# A Nanobody Against a TrmB-Family Regulator, Read Residue by Residue

The target is a TrmB family transcriptional regulator from Salinigranum, possibly one domain of it: MTQLAAPTTQSTTVDPLPSAIDSASAKLVYLYLDTVGPTTITELSAALDMRMLGLYSVLDTLASDGLVDSEGETYFLA

The starting nanobody, numbered like the target by simple count along the chain: QVQLQESGGGLVQPGGSLRLSCAASGTNLSINDMGWYRQAPGKERELVASIFSDGITEYAESVEGRFTISRDNVKNTLYLQMNSLKPEDTAMYYCRDLSRSSWGQGTQVTVSS

Co-folded model of the target and the binder:
């Protein structure tokens, strides 16, 4: 991956993602929910520019690992 | 209470076709996001086809052009038409309301010569 050069960058440490999260799409969804809080499927799809089918697949994986939960259409970190 | 019952699975030769059915009660299929999943031995469940509340359909790349999801609002039944079947399509197939976490027993599809 090529990183754009910037005049100054500050080193930031981000807590490691749970080791069960293997795909880039799953990491993105997890980090979004961690940052934003409870979010609907349509909001996730729009915000992350993900097809709904792919998003449902990712959420299923995260839910099966106990990392995400839902109430109605709203998803949130477990 | 929502109940979904899959049927229509069976043994089919490569290149063949099958149509799976999912009879629903306790939910209106026309207003929910619905999908078909499959799980092959030793693999994770995979969402292969979805039909959304607005009628738009989406497919996993592995089945696009071969599988078609549809619903019959009169019978409250979800379908999966599977054409040009390959041995790698062998799996237990499940229908599901995508907003709910429960799973049915599924229907077995076996593609073998």
């Amino acid at each position: 991956m090529t990183q754009l050069a910037a005049p100054t960058t500050q080193s930031t440490t981000v807590d490691p993602l749970p080791s069960a999260i293997d795909s880039a799409s799953a990491k993105l969804v997890y980090l979004y929910l961690d940052t934003v809080g409870p979010t609907t499927i349509t909001e996730l799809s729009a915000a992350l520019d993900m097809r709904m089918l792919g998003l449902y697949s990712v959420l299923d994986t995260l839910a099966s690992d106990g990392l995400v939960d839902s109430e109605g259409e709203t998803y949130f970190l477990a | 209470q929502v109940q979904l019952q899959e049927s229509g699975g069976g043994l089919v030769q490569p290149g063949g076709s099958l149509r799976l059915s999912c009879a629903a009660s306790g939910t209106n299929l026309s207003i929910n996001d619905m999908g078909w999943y499959r799980q092959a031995p030793g693999k994770e469940r995979e969402l292969v086809a979805s039909i959304f509340s607005d009628g738009i359909t989406e497919y996993a790349e592995s089945v696009e052009g071969r599988f078609t999801i549809s619903r019959d609002n009169v019978k409250n039944t979800l379908y999966l038409q599977m054409n040009s079947l390959k041995p790698e399509d062998t799996a237990m197939y499940y229908c599901r309301d995508l907003s709910r976490s429960s799973w049915g027993q599924g229907t077995q599809v076996t593609v073998s010569s």

Every structure here, and every gain, loss or tie in binding, is a computer's estimate and not a laboratory measurement.

## CDR1, at position 33

The first candidate carries D33Q. This mutation is predicted to weaken binding to the target, and by a wide margin. Position 33 sits in CDR1, where the binder's Asp33 hydrogen-bonds to the target's Tyr56 and rests against its ring. With Gln33 the model no longer settles on a reliable arrangement, so we can't read new contacts. Gln is still polar but longer than Asp, and the extra length may be hard to fit here. The parent sequence stays as it was.

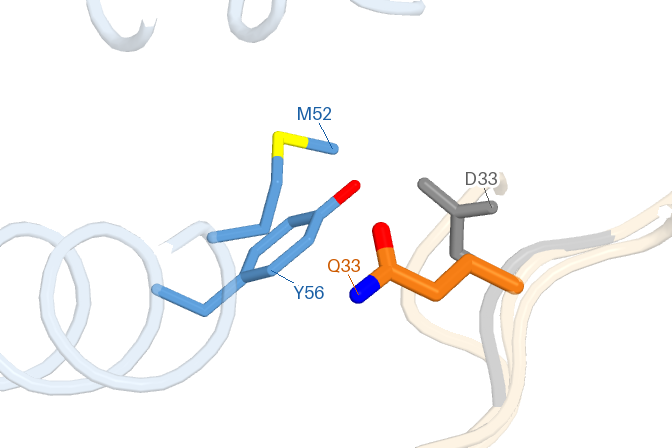
D33Q laid onto the parent pose, with the old side chain in gray, the new one in orange and target residues Met52 and Tyr56 in blue. Each close-up shows one of several predicted models, with close polar atoms joined by dashes; the description keeps to bonds found in a majority of the models.

The next candidate changes the same residue differently: D33L. Following D33L, the complex with the target is predicted to be far less stable. Asp33 again starts with its hydrogen bond and its contact to target Tyr56, and again the variant has no dependable pose. Leu is close to Asp in size, but its side chain can't hydrogen-bond, which probably matters beside a tyrosine that was being used that way. We keep the parent sequence.

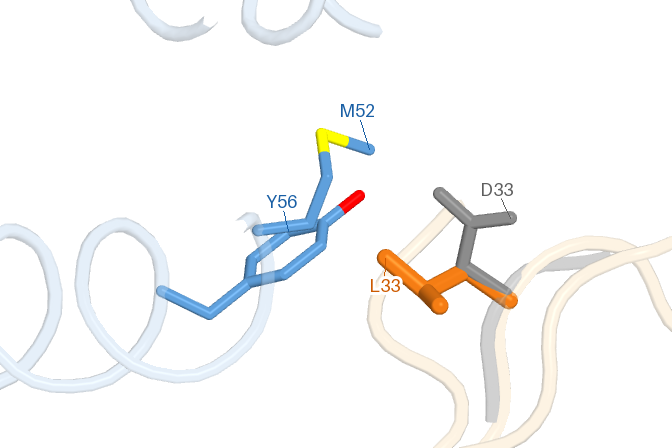
D33L laid onto the parent pose, near target residues Met52 and Tyr56.

## CDR2 and CDR3, around the target's Arg51 and Tyr56

Now we move to CDR2, with T57P. The T57P variant is predicted to be no different from the parent sequence in binding. Thr57 makes no lasting contact with the target, and neither does Pro57. That fits the result: a residue that doesn't touch the target has little to lose there directly. With no gain to carry forward, the parent sequence keeps its Thr.

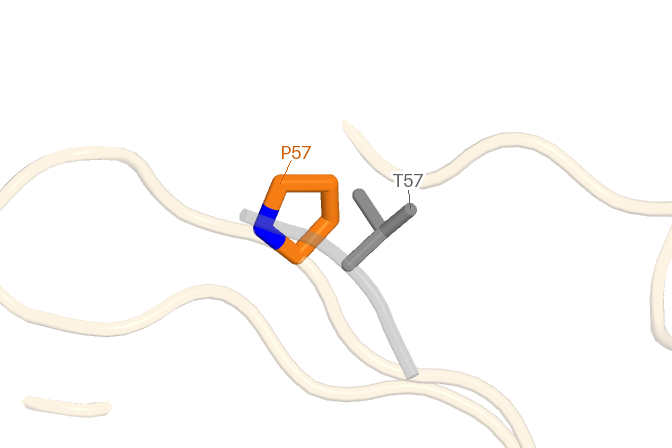
T57P in CDR2, with no target residue close enough to be drawn.

The next candidate has two mutations, S30G in CDR1 and L98F in CDR3. Together they are predicted to weaken binding to the target greatly. Ser30 has no stable contact to lose, while the binder's Leu98 lies against target Tyr56. The variant's own interface can't be modelled with confidence. The contacts draw the eye to position 98, where Phe is bulkier than Leu, but this pair alone can't tell us which change is responsible. Neither is carried forward.

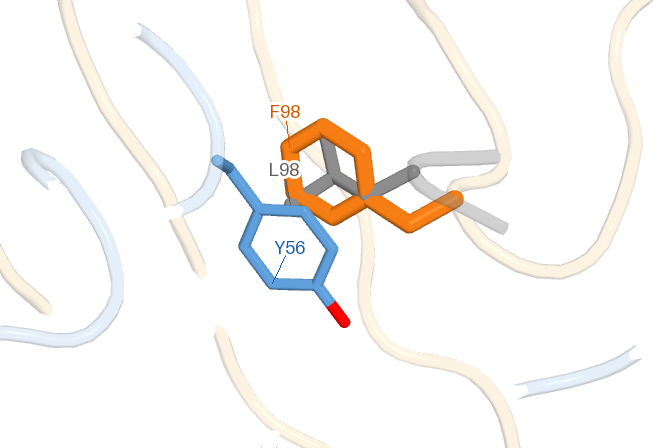
L98F from this candidate, laid onto the parent pose beside target Tyr56.

Another pair follows, both in CDR2: E58A and Y59H. Following E58A and Y59H, the complex with the target is predicted to be far less stable. In the parent sequence, Glu58 forms a salt bridge with target Arg51, its side chain hydrogen-bonds to the backbone of target Met52 and Leu53, and it also packs against Leu53. Tyr59 adds a hydrogen bond from its own backbone to Arg51. No trustworthy pose survives. Ala can offer neither the charge nor the side-chain hydrogen bonds of Glu, a likely part of the loss, though the share due to Y59H stays unknown. The parent sequence remains in place.

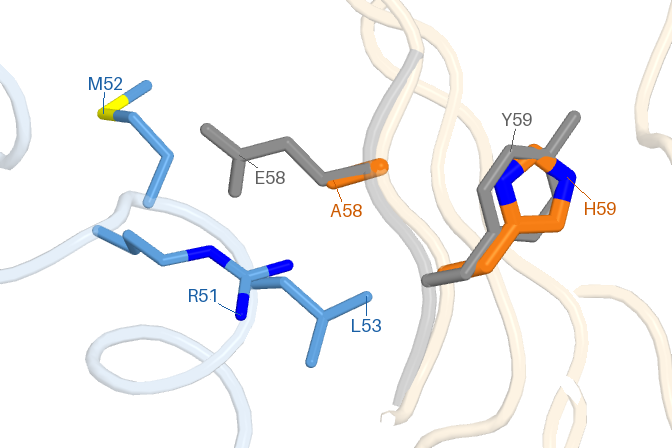
E58A and Y59H laid onto the parent pose, near target residues Arg51, Met52 and Leu53.

Next come N28I in CDR1 and L98F in CDR3. The variant with N28I and L98F is predicted to be a far weaker binder than the parent sequence. Asn28 has no steady partner on the target, whereas Leu98 has its contact with Tyr56. The new interface is too uncertain to interpret. L98F has now appeared in two losing pairs, which is suggestive, but it has not yet been seen alone. Both mutations are dropped.

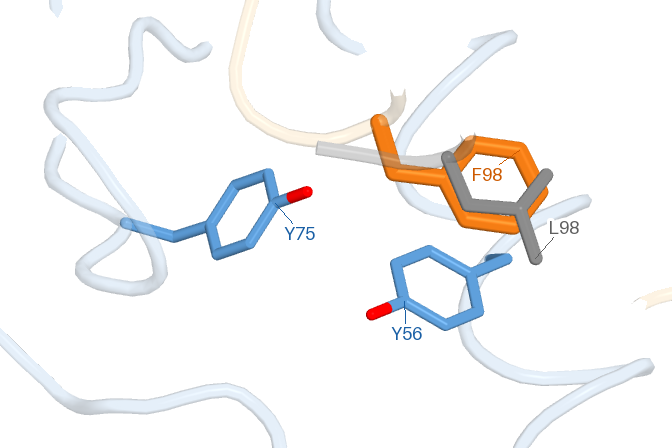
L98F from this candidate, near target residues Tyr56 and Tyr75.

Back at position 58, the candidate is E58R. This mutation is predicted to weaken binding to the target severely. It puts a positive side chain where the negative Glu58 was paired with target Arg51. The model gives no firm placement for the result. The simplest inference is charge: Arg facing Arg should repel, where Glu facing Arg attracts. The parent sequence keeps Glu58.

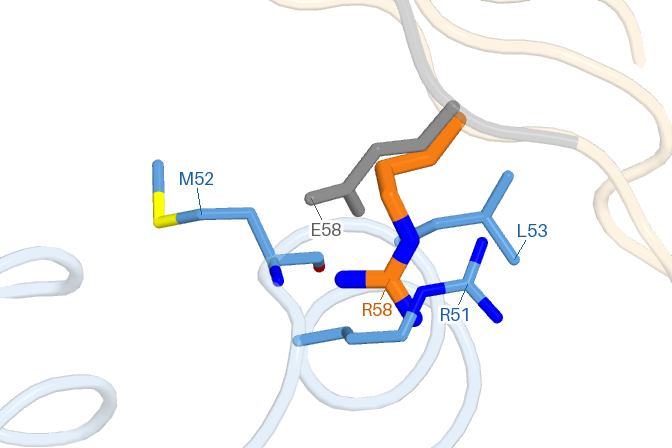
E58R laid onto the parent pose, near target residues Arg51, Met52 and Leu53.

Here is L98F by itself. Following L98F, the complex with the target is predicted to be far less stable. So this mutation is enough, without a partner, to cause a large predicted loss. Leu98 rests on target Tyr56; with Phe98 the predicted arrangement is no longer reliable. Phe is also hydrophobic, so greasiness isn't the issue. Its larger, rigid ring may simply not fit the space Leu fills. Leu98 stays in the parent sequence.

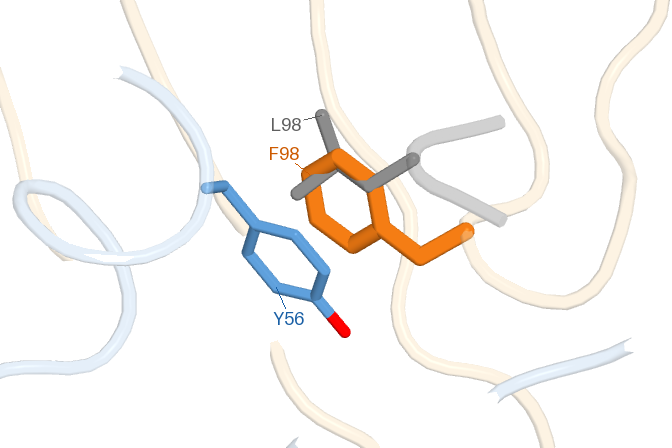
L98F as a single mutation, beside target Tyr56.

CDR3 changes twice in the next candidate: R96S and L98R. The variant with R96S and L98R is predicted to be a weaker binder than the parent sequence. Arg96 makes a salt bridge with target Asp60, and Leu98 covers Tyr56. The altered loop can't be placed with confidence. Ser96 has no charge to offer Asp60, and Arg98 swaps a compact hydrophobic side chain for a long charged one. Either could hurt, and nothing here separates them. Neither is kept.

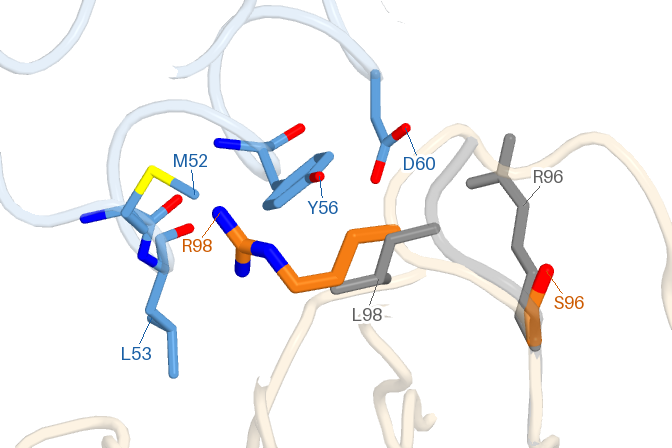
R96S and L98R laid onto the parent pose, near target residues Met52, Leu53, Tyr56 and Asp60.

## CDR1 again, at position 33

We return to position 33 with D33N. This mutation is predicted to strengthen binding to the target. Asn33 keeps the hydrogen bond to target Tyr56, though the packing against that ring is no longer seen. Elsewhere, the binder's Ser99 now packs against target Glu73. Asn is nearly the same size as Asp and still polar, but has no negative charge, which may suit a site with an acidic Glu73 close by. D33N is carried forward, and the parent sequence now has Asn33.

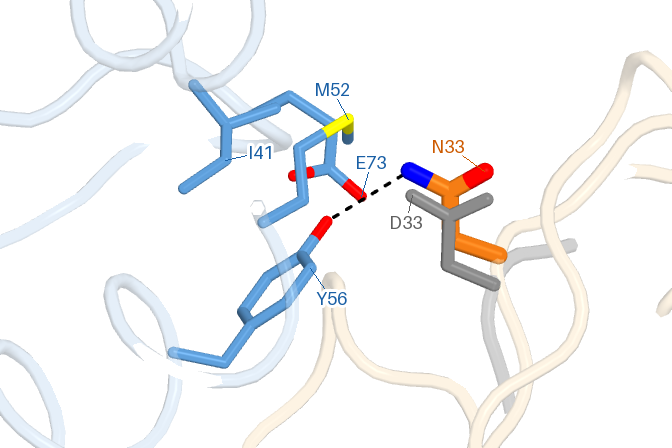
D33N in CDR1, near target residues Ile41, Met52, Tyr56 and Glu73.

On that new parent sequence, the next candidate tries N33K. Following N33K, the complex with the target is predicted to be far less stable. Asn33 was hydrogen-bonded to target Tyr56; Lys33 gives no pose we can rely on. A positive charge might sound attractive near Glu73, but Lys is much longer than Asn, and length is the likelier problem, as it may have been for Gln. Asn33 stays.

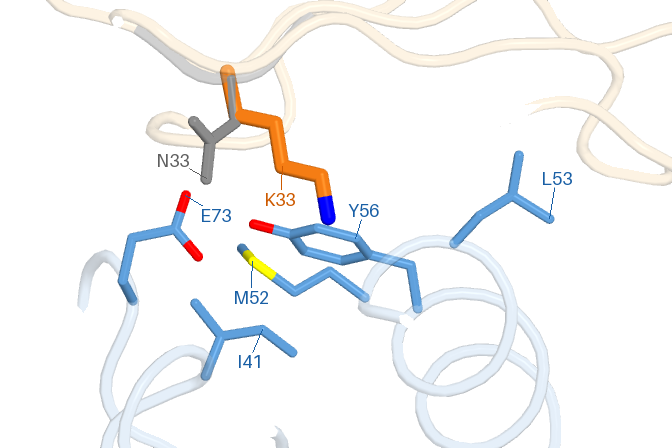
N33K laid onto the parent pose, near target residues Ile41, Met52, Leu53, Tyr56 and Glu73.

## CDR2 and CDR3, near the target's Gly72 and Glu73

Two mutations arrive together: I56T in CDR2 and S99T in CDR3. The variant with I56T and S99T is predicted to be a stronger binder than the parent sequence. Position 56 has no steady target contact before or after. At position 99, Ser packs against target Gly72 and Glu73, while Thr packs on Glu73 and also hydrogen-bonds to it. That new bond is a reasonable explanation, but the two mutations are never tested apart, so the credit stays shared. Both join the parent sequence.

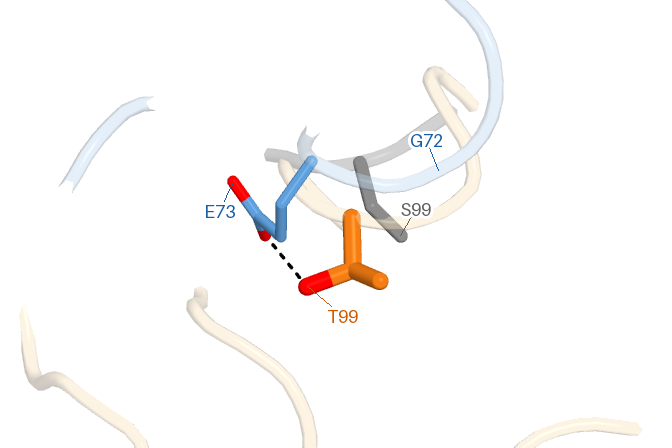
S99T in CDR3, near target residues Gly72 and Glu73.

N28I, seen earlier in a pair, now comes alone. This mutation is predicted to weaken binding to the target by a large amount. Asn28, in CDR1, doesn't hold any target residue, and the variant yields no confident interface to compare. The contacts don't explain this loss. We can only note that a residue with no visible partner can still matter to the prediction. The parent sequence keeps Asn28.

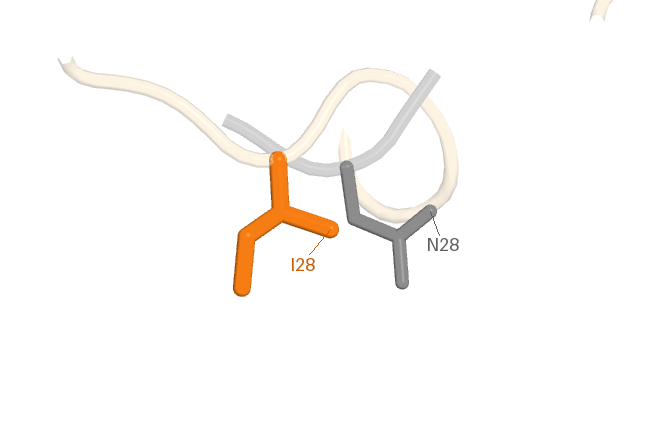
N28I in CDR1, with no target residue close enough to be drawn.

Next, S50Y in CDR2 comes with T99L in CDR3. Following S50Y and T99L, the complex with the target is predicted to be far less stable. Ser50 only grazes target Leu53, while Thr99 both hydrogen-bonds to and packs on Glu73. The model can't fix a pose for the pair. Leu99 can't make the side-chain hydrogen bond that Thr99 can, and Tyr50 is far larger than Ser, so either may contribute. Both are left behind.

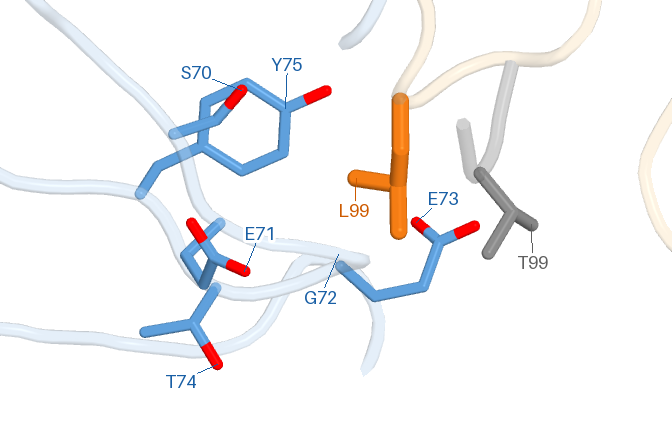
T99L laid onto the parent pose, near target residues Ser70 through Tyr75.

Now CDR1 changes at two places, N28I and N33D, the second restoring the original Asp. The variant with N28I and N33D is predicted to be a weaker binder than the parent sequence. This time the interface can be read. Asn33 was hydrogen-bonded to both Tyr56 and Glu73 of the target; Asp33 bonds to and packs on Tyr56 but loses Glu73. Thr99 loses its hydrogen bond and its packing there too, while Glu58 gains a contact with Met52. Negative Asp beside negative Glu73 is a plausible source of trouble, but N28I alone also lost, so the blame can't be divided. The parent sequence keeps both Asn residues.

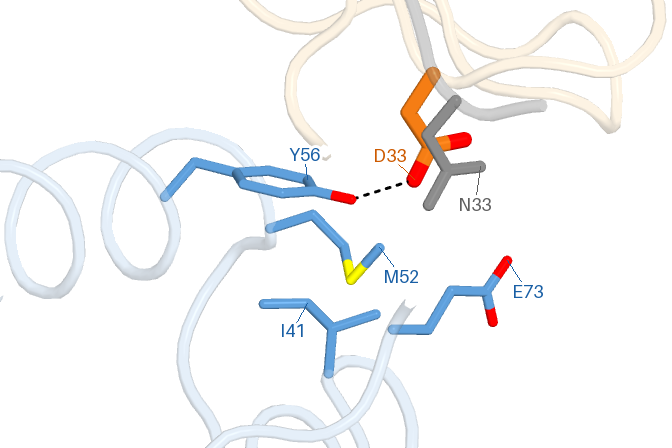
N33D in CDR1, near target residues Ile41, Met52, Tyr56 and Glu73.

## The middle of CDR2, at position 52

The mutation here is F52Y. It is predicted to strengthen binding to the target. Phe52 packs on target Met52 and Tyr56. Tyr52 keeps both contacts, and its side chain adds a hydrogen bond to the backbone of target Leu53. Around it, the binder's Leu47 now also packs on Tyr56, and the backbone of Thr99 gains a hydrogen bond to Glu73. Tyr retains the aromatic ring and adds a hydroxyl, which likely accounts for some of the gain. F52Y is carried forward.

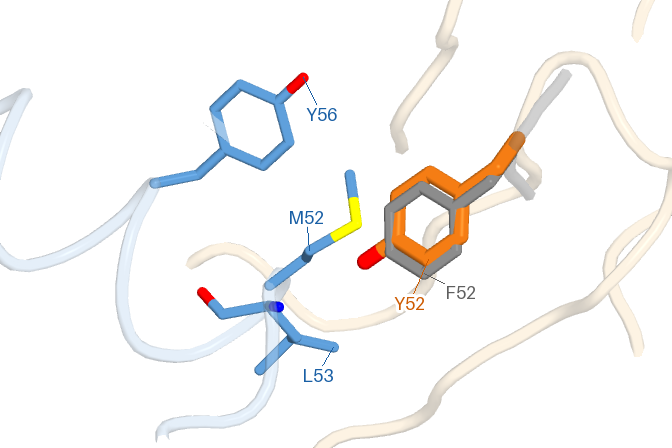
F52Y in CDR2, near target residues Met52, Leu53 and Tyr56.

## The complete interface

That last candidate is the best design overall, predicted to bind far more strongly than the starting nanobody. It combines D33N, F52Y, I56T and S99T: QVQLQESGGGLVQPGGSLRLSCAASGTNLSINNMGWYRQAPGKERELVASIYSDGTTEYAESVEGRFTISRDNVKNTLYLQMNSLKPEDTAMYYCRDLTRSSWGQGTQVTVSS

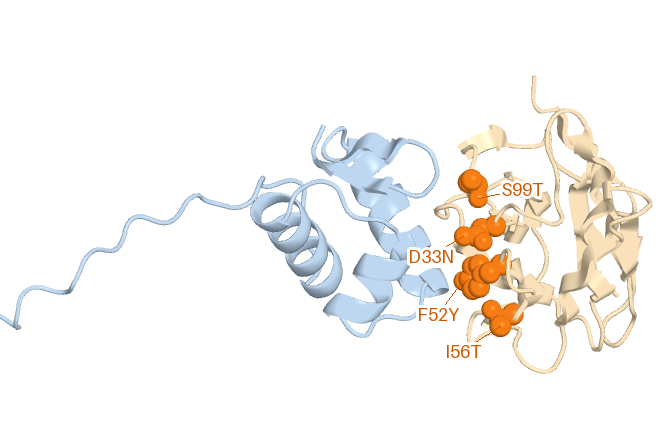
The whole final complex, with the target in pale blue, the binder in pale orange and the side chains that differ from the start as orange spheres.

## What this target wants from a binder

The predictions favor a binder that surrounds the target's Tyr56 and matches the charges around it. At 33, they favor a short, polar, uncharged side chain: Asn does better than Asp, while Gln, Leu and Lys all lose heavily. At 52, they favor an aromatic ring with a hydroxyl. At 98, Leu is the one to keep; Phe fails even alone, and Arg fails in company with R96S.

For charge, keep an acid at 58 to meet the target's Arg51, and avoid a positive residue there. Arg96 pairs with Asp60 in the final model and is worth keeping, though it was never changed on its own. At 99, a small side chain that can hydrogen-bond to Glu73 looks useful, with the caution that Thr99 arrived together with I56T and Leu99 together with S50Y.

Some contacts remain untested. In the framework, Tyr37 hydrogen-bonds to and packs on Asp60, and Leu47 packs on Leu53 and Tyr56; neither was varied. Tyr59 reaches Arg51 through its backbone and was changed only alongside Glu58.

Finally, distance from the target isn't a guarantee of freedom. Pro is tolerated at 57, yet Ile at 28 costs a great deal, for reasons the contacts don't show. The predictions favor leaving Asn28 alone.